# Nanobody substitutions against a bacterial DUF3375 family protein

The nanobody covered a mostly helical surface of its target, a bacterial DUF3375 family protein, where a row of acidic side chains lay beside a loop and a few hydrophobic residues. All structures and effects described here were predicted, and none was measured.

Target sequence (possibly a single domain of the protein): MALDYTTLDILRQNHPAWRLLRAQHAPLVASFLHRVFIVPNVRILSQADLVEALEDELFALRQQQGADLFPGTAQNYLNDWADNEKGWLRKFYPEGTDEPHFDLTAATEKALSWLEGLTE

Starting nanobody (VHH): QVQLQESGGGLVQPGGSLRLSCSASGSLSDFLRVGWYRQALGKQRELVANIGSGGYTRYIDSVKGRFTISRDNAKNMVYLQMNSLKPEDTAVYFCNARRYGPRRGSLFADYWGQGTQVTVSS

A model of the two together, with the target as the first chain:
Amino acid sequence: MALDYTTLDILRQNHPAWRLLRAQHAPLVASFLHRVFIVPNVRILSQADLVEALEDELFALRQQQGADLFPGTAQNYLNDWADNEKGWLRKFYPEGTDEPHFDLTAATEKALSWLEGLTE
Amino acid sequence: QVQLQESGGGLVQPGGSLRLSCSASGSLSDFLRVGWYRQALGKQRELVANIGSGGYTRYIDSVKGRFTISRDNAKNMVYLQMNSLKPEDTAVYFCNARRYGPRRGSLFADYWGQGTQVTVSS
């Protein structure tokens, strides 16, 4: 498929990877998801583990960058990132557990891989 | 590796109080969360309370309002103040420190103390 103007305009509007890279909180989303999924090579994380890690990340960022920067809770952000409109996380319930779990979507994996390429 | 040592357990009557202490052999500042778990006879180990490096606390519902967790990073100590104790609080209490793990395939690495017995009975 060619990278013509029309195709790229549709991708810019609709593709979750492009939307992630242009999101207001892209630095939070990308850095956090990279640290908890990519660095330890973990494909699936429980909601409890993600909330625990994100709560500490948000606390640190608010201390450094200002208390108003991230007004939502960790749970709010995780649910938002897994919302169909965002498509950055997939939320599901594994067999044998009553707790939600999350993995990265393919779009997010692509965006994070591209960002790693920029820093190398 | 950090080594954790609990103290402060014992026998107490219902309605009484105990203060558990956990001493760490190394710096707790590198740990995401430190806290207390308990294991009653015939049951699985369960979270009681934990506290993050920035002071955010989490408690299970059955101890909210009765237990207070705190940490002193300068002394490498974690404390659990247990008030209004009930027989169902009887368990071995374990200190836990959790950090991001260095091993692939696991987000966290957990370190555990040997446990201290808390018995609440009339």
């Amino acid at each position: 498929m060619a990278l013509d103007y029309t195709t790229l305009d549709i991708l810019r509007q609709n593709h979750p990877a492009w939307r992630l890279l242009r999101a207001q909180h892209a630095p939070l989303v990308a850095s956090f998801l990279h640290r908890v999924f990519i660095v330890p090579n973990v494909r699936i994380l429980s909601q409890a583990d993600l909330v625990e890690a994100l709560e500490d990340e948000l606390f640190a960022l608010r201390q450094q960058q200002g208390a108003d920067l991230f007004p939502g809770t960790a749970q709010n952000y995780l649910n938002d990132w897994a919302d169909n409109e965002k498509g950055w996380l997939r939320k599901f319930y594994p067999e044998g557990t009553d707790e939600p779990h999350f993995d990265l979507t393919a779009a997010t994996e692509k965006a994070l891989s591209w960002l790693e390429g920029l820093t190398e | 590796q950090v080594q954790l040592q609990e103290s402060g357990g014992g026998l107490v009557q219902p309605g009484g109080s105990l203060r558990l202490s956990c001493s760490a052999s190394g710096s707790l500042s590198d740990f995401l969360r430190v806290g207390w778990y308990r294991q009653a006879l015939g049951k699985q180990r369960e979270l009681v309370a934990n506290i993050g490096s920035g002071g955010y606390t989490r408690y299970i519902d059955s101890v909210k309002g009765r237990f207070t967790i705190s940490r002193d990073n300068a002394k490498n100590m974690v404390y659990l103040q247990m008030n209004s104790l009930k027989p169902e609080d009887t368990a071995v209490y374990f200190c836990n420190a959790r950090r991001y793990g260095p091993r692939r395939g696991s987000l966290f690495a957990d370190y555990w103390g040997q446990g201290t017995q808390v018995t609440v009975s009339s």

Numbering runs sequentially along each chain and follows no antibody scheme. Every substitution was in the nanobody. Each mutant was made from, and compared with, the template, meaning the best design up to that point.

## Gly54Ser + Arg98Glu

Gly54 in CDR2 only grazed target Phe59, while Arg98 in CDR3 formed salt bridges with target Asp49 and Glu52. The predicted outcome for engagement of the target was a large loss.

No reliable pose emerged. Placing a carboxylate between two others probably turned attraction into repulsion, although the serine's share was unknown.

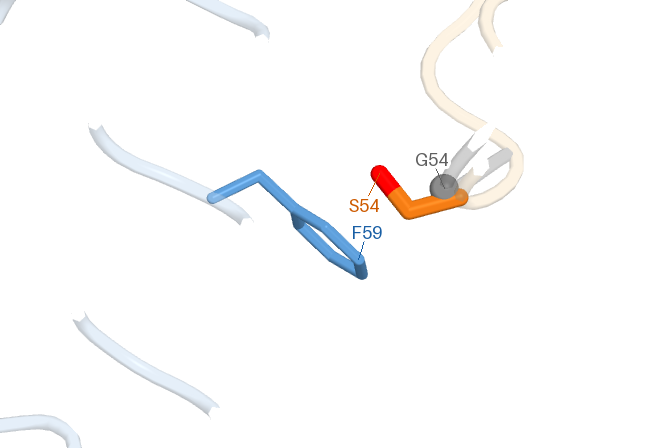
Gly54Ser overlaid on the template's pose near target Phe59, with the old side chain gray, the new one orange and target residues blue. Throughout, dashed lines are the polar contacts of just the one model drawn; the text counts only contacts that most of the models share.

## Phe108Trp

Phe108 in CDR3 rested against target Asp49. With tryptophan there, recognition of the target was expected to deteriorate.

The complex could not be modelled with confidence. The larger indole may have been too bulky for the space.

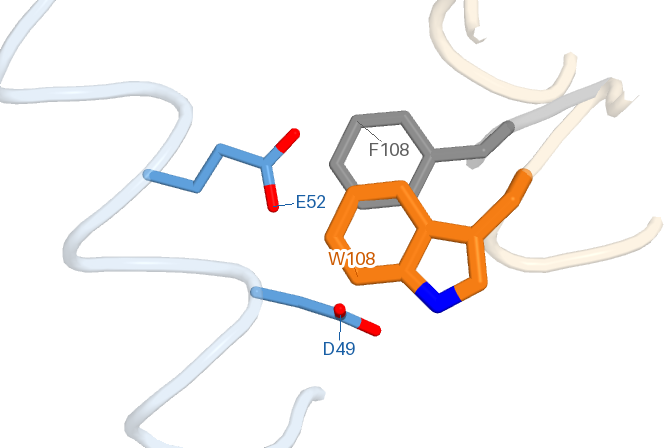
Phe108Trp overlaid on the template's pose, with target Asp49 and Glu52.

## Ser106Asp

Ser106 in CDR3 brushed target Pro40 and Val42. The computed direction for binding was downward.

The mutant's placement was uncertain. Aspartate plausibly gained nothing beside these nonpolar residues, while adding negative charge near an acidic surface.

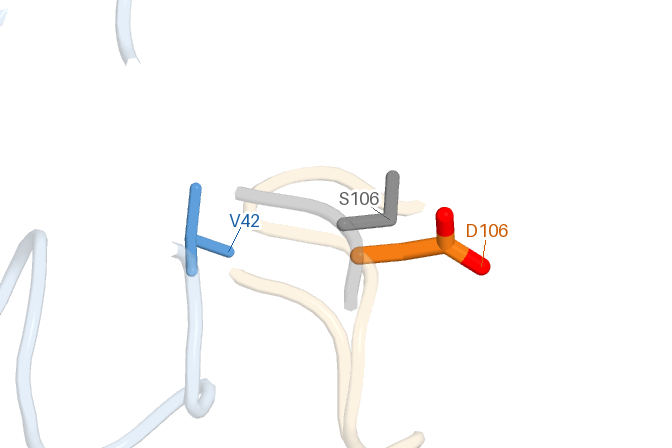
Ser106Asp beside target Val42.

## Tyr56Asn + Arg104Gly

Tyr56 in CDR2 lay against target Glu55 and hydrogen-bonded to it, and Arg104 in CDR3 leaned on target Asn41. In this mutant, predicted recognition was poorer.

No dependable pose was found. Both substitutions shortened contacting side chains, and one removed a positive charge, so either could have been responsible.

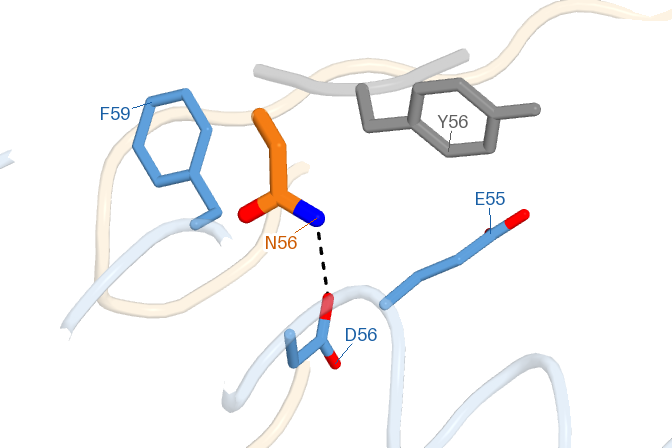
Tyr56Asn with target Glu55, Asp56 and Phe59.

## Arg33Ala + Tyr56Phe

Arg33 in CDR1 formed salt bridges with target Glu52, Glu55 and Asp56, while Tyr56 hydrogen-bonded to that same Glu55. On this prediction, the pair would make binding much weaker.

The pose was again unresolved. Alanine could not pair with the acids, and phenylalanine lacked the hydrogen-bonding hydroxyl. The lost charge seemed the likelier cause, but the two were not separated.

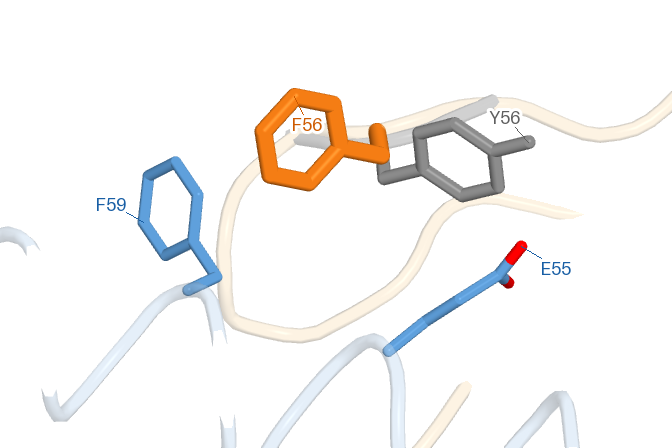
Tyr56Phe overlaid on the template's pose, with target Glu55 and Phe59.

## Gly52Arg

Gly52 in CDR2 made only marginal contact with target Asp56. The modelled outcome for engagement was a large improvement, and this mutant became the template.

The arginine lay against target Glu52 and formed a salt bridge with target Glu55, while nanobody Tyr56 stopped resting on Glu55. A long, positive side chain apparently reached acids that glycine had left unused.

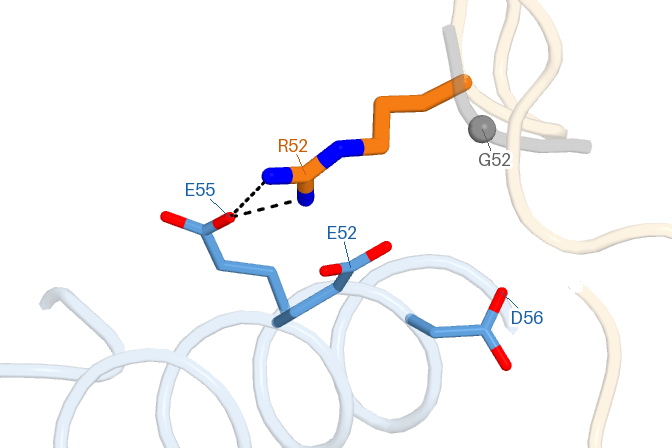
Gly52Arg with target Glu52, Glu55 and Asp56.

## Leu32His + Gly54Arg

Leu32 in CDR1 sat against target Glu52 and Asp56, and Gly54 still only skimmed target Phe59. With both substitutions, recognition was predicted to improve, and both were carried forward.

His32 kept the contact with Glu52 and added a hydrogen bond to it, while Arg54 lay against Phe59. Nanobody Arg52 gained a salt bridge with target Asp56. Two hydrogen bonds disappeared, from nanobody Ser53 to target Asp56 and from nanobody Tyr100 to target Arg35. A polar partner for the glutamate and better coverage of the ring could each have helped.

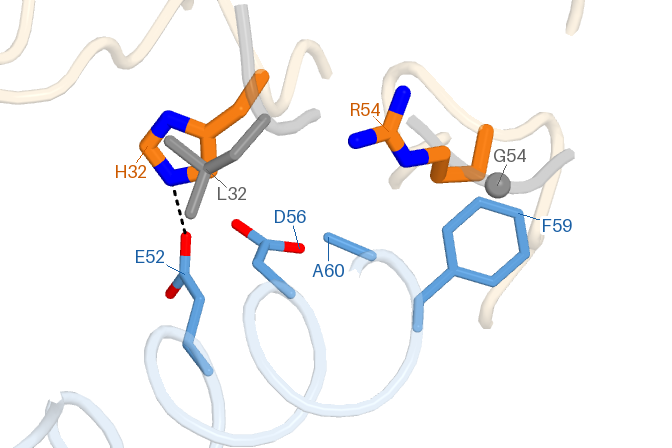
Leu32His + Gly54Arg with target Glu52, Asp56, Phe59 and Ala60.

## Arg98Trp + Gly105Leu

Arg98 bridged target Asp49 and Glu52, and Gly105 in CDR3 shared a backbone hydrogen bond with target Pro40. Predicted binding moved sharply downward.

No convincing complex was obtained. Tryptophan could not form the salt bridges, and leucine may have crowded the close approach of the two backbones. Both mutants that replaced Arg98 fared badly, though each carried a second change.

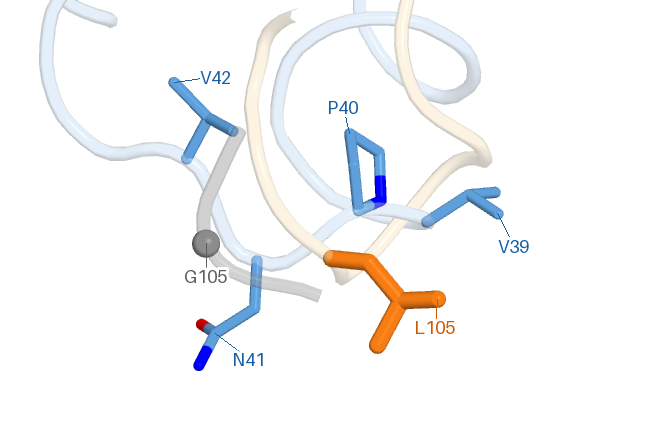
Gly105Leu overlaid on the template's pose, with target Val39, Pro40, Asn41 and Val42.

## His32Phe + Phe108Leu

His32 hydrogen-bonded to target Glu52, and Phe108 now rested on both target Asp49 and Glu52. In this mutant, modelled recognition was far poorer.

Its pose could not be trusted. Phenylalanine could not keep the histidine's hydrogen bond, and leucine offered less surface than the ring it replaced, so both may have loosened the hold around Glu52.

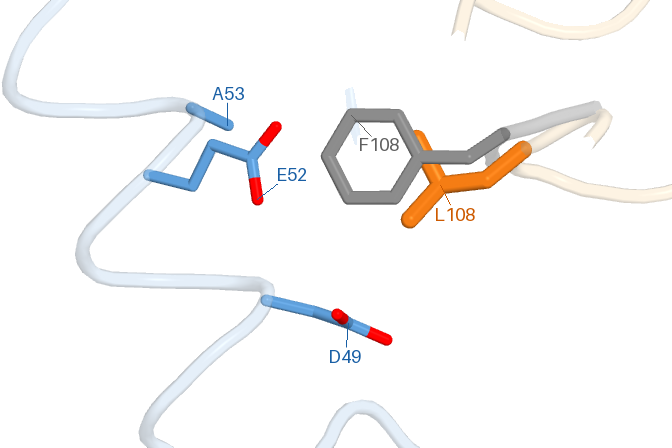
Phe108Leu overlaid on the template's pose, with target Asp49, Glu52 and Ala53.

## Arg52Gly

Nanobody Arg52 formed salt bridges with target Glu55 and Asp56 and hydrogen-bonded to the backbone of target Glu52. On this prediction, returning to glycine would make binding much weaker.

The glycine merely grazed Asp56, and the nanobody shifted. Its Arg33 picked up salt bridges with Glu55 and Asp56, and His32 came against Asp56. However, Arg54 left target Phe59, Arg98 lost its bridge to target Asp49, and Tyr100 lost a hydrogen bond to Asp56. Arg52 therefore appeared to hold the wider interface in register.

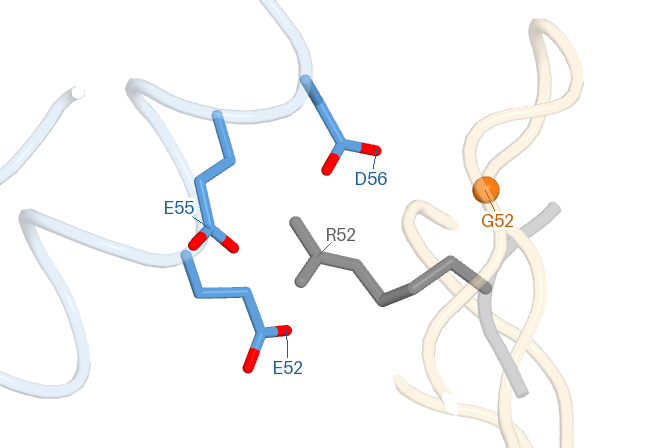
Arg52Gly with target Glu52, Glu55 and Asp56.

## His32Ile + Arg52Gly

His32 hydrogen-bonded to target Glu52, and Arg52 paired with target Glu55 and Asp56. The computed outcome for engagement was a large loss.

No credible pose remained. Removing Arg52 had already been very costly alone, so the effect of isoleucine, which lacks a polar group, could not be judged.

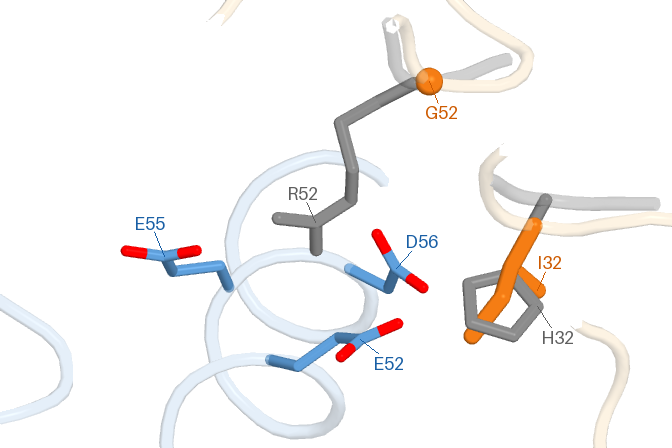
His32Ile + Arg52Gly overlaid on the template's pose, with target Glu52, Glu55 and Asp56.

## Arg54Gly + Arg104Gly

Arg54 lay against target Phe59 and Arg104 against target Asn41. With glycine at both positions, recognition was expected to deteriorate.

Gly54 was left just brushing Phe59, and Gly104 just brushing target Pro40. Neither arginine had formed a salt bridge, so lost contact surface was a likely cause, perhaps along with reduced positive charge.

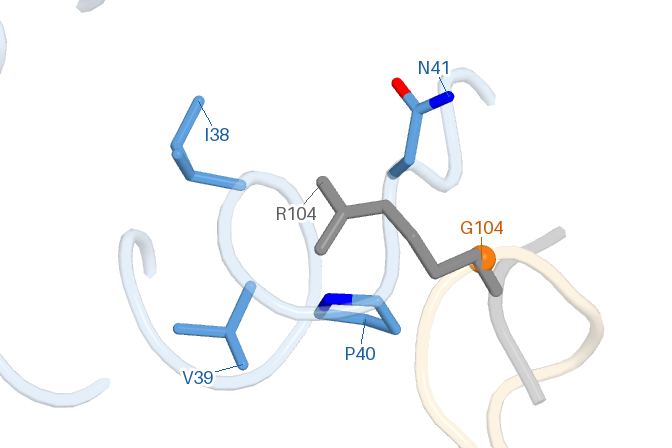
Arg104Gly with target Ile38, Val39, Pro40 and Asn41.

## Arg54Phe + Pro102Thr

Arg54 contacted target Phe59, whereas Pro102 in CDR3 had no persistent contact with the target. The predicted direction for binding was upward, and this mutant became the template.

Phe54 lay against both target Asp56 and Phe59, while Thr102 also made no lasting contact. An aromatic ring plausibly suited Phe59 better than arginine had, but an indirect effect of threonine on CDR3 could not be excluded.

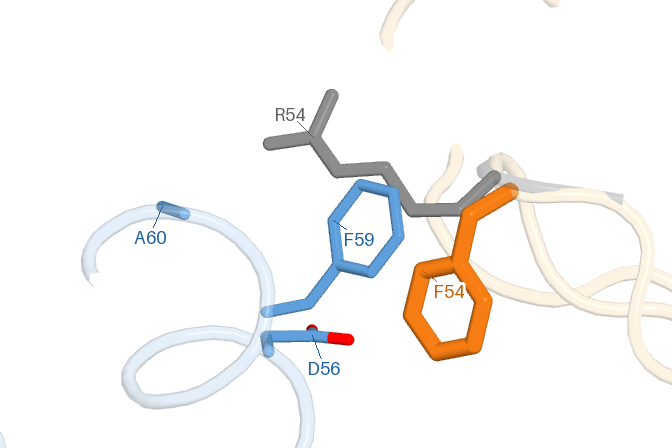
Arg54Phe with target Asp56, Phe59 and Ala60.

## Phe108Leu

Phe108 covered target Asp49 and Glu52. With leucine as the only change, predicted recognition was far poorer.

Leu108 reached only Asp49, and nanobody Arg33 no longer lay against Glu52. This substitution could thus have accounted for the His32Phe + Phe108Leu result. Since tryptophan had also been worse, the site seemed to need the size and flat shape of phenylalanine.

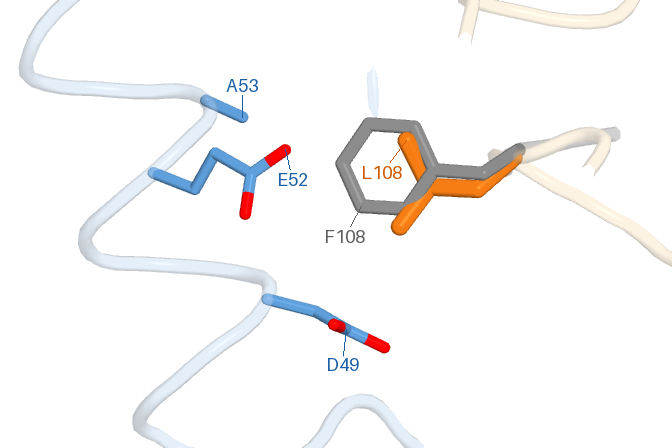
Phe108Leu with target Asp49, Glu52 and Ala53.

## Phe54Ile + Tyr100Thr

Phe54 rested on target Asp56 and Phe59. Tyr100 in CDR3 lay against target Ala53 and Asp56 and hydrogen-bonded to the latter. On this prediction, the pair would make binding much weaker.

Ile54 kept both neighbours, but Thr100 had no stable contact with the target. That pointed to the lost reach of tyrosine, although it was not tested alone.

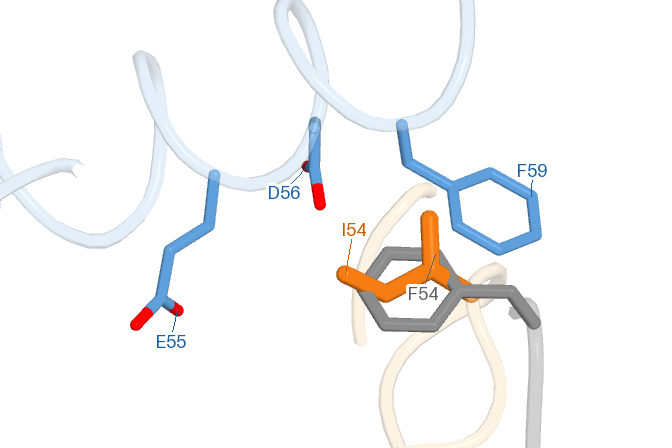
Phe54Ile with target Glu55, Asp56 and Phe59.

## The final design and what the target favored

The best design was the Arg54Phe + Pro102Thr mutant, which differed from the start by Leu32His + Gly52Arg + Gly54Phe + Pro102Thr. Its predicted binding was far better than the starting nanobody's, and its interface was modelled with confidence.

Final sequence: QVQLQESGGGLVQPGGSLRLSCSASGSLSDFHRVGWYRQALGKQRELVANIRSFGYTRYIDSVKGRFTISRDNAKNMVYLQMNSLKPEDTAVYFCNARRYGTRRGSLFADYWGQGTQVTVSS

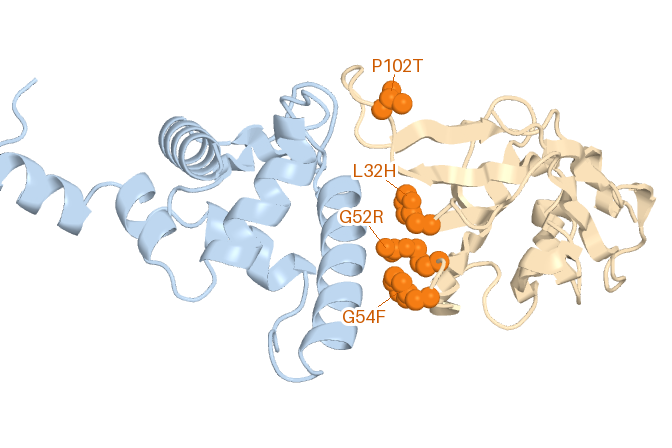
The final complex, with the target pale blue, the nanobody pale orange and side chains that differ from the start as orange spheres.

The predictions favored long, positive side chains facing the target's acidic helix. The clearest case was nanobody Arg52, paired with target Glu55 and Asp56. Nanobody Arg98 bridged target Asp49 and Glu52, and nanobody Arg33 and His32 also engaged Glu52.

Around these charges, the models favored aromatic rings on the nanobody: Phe108 over target Asp49 and Glu52 and, on evidence from paired substitutions, Tyr100 over target Ala53 and Asp56 and Phe54 against target Phe59. Further along CDR3, Gly105 bonded to the backbone of target Pro40, and Leu107, which was never varied, contacted target Val36 and Leu45.

The predictions argued against removing Arg52, putting leucine or tryptophan at nanobody position 108, and introducing aspartate at 106. Less directly, they disfavored replacing Arg33 or Arg98, shortening Tyr100 or Arg104, and adding bulk at Gly105.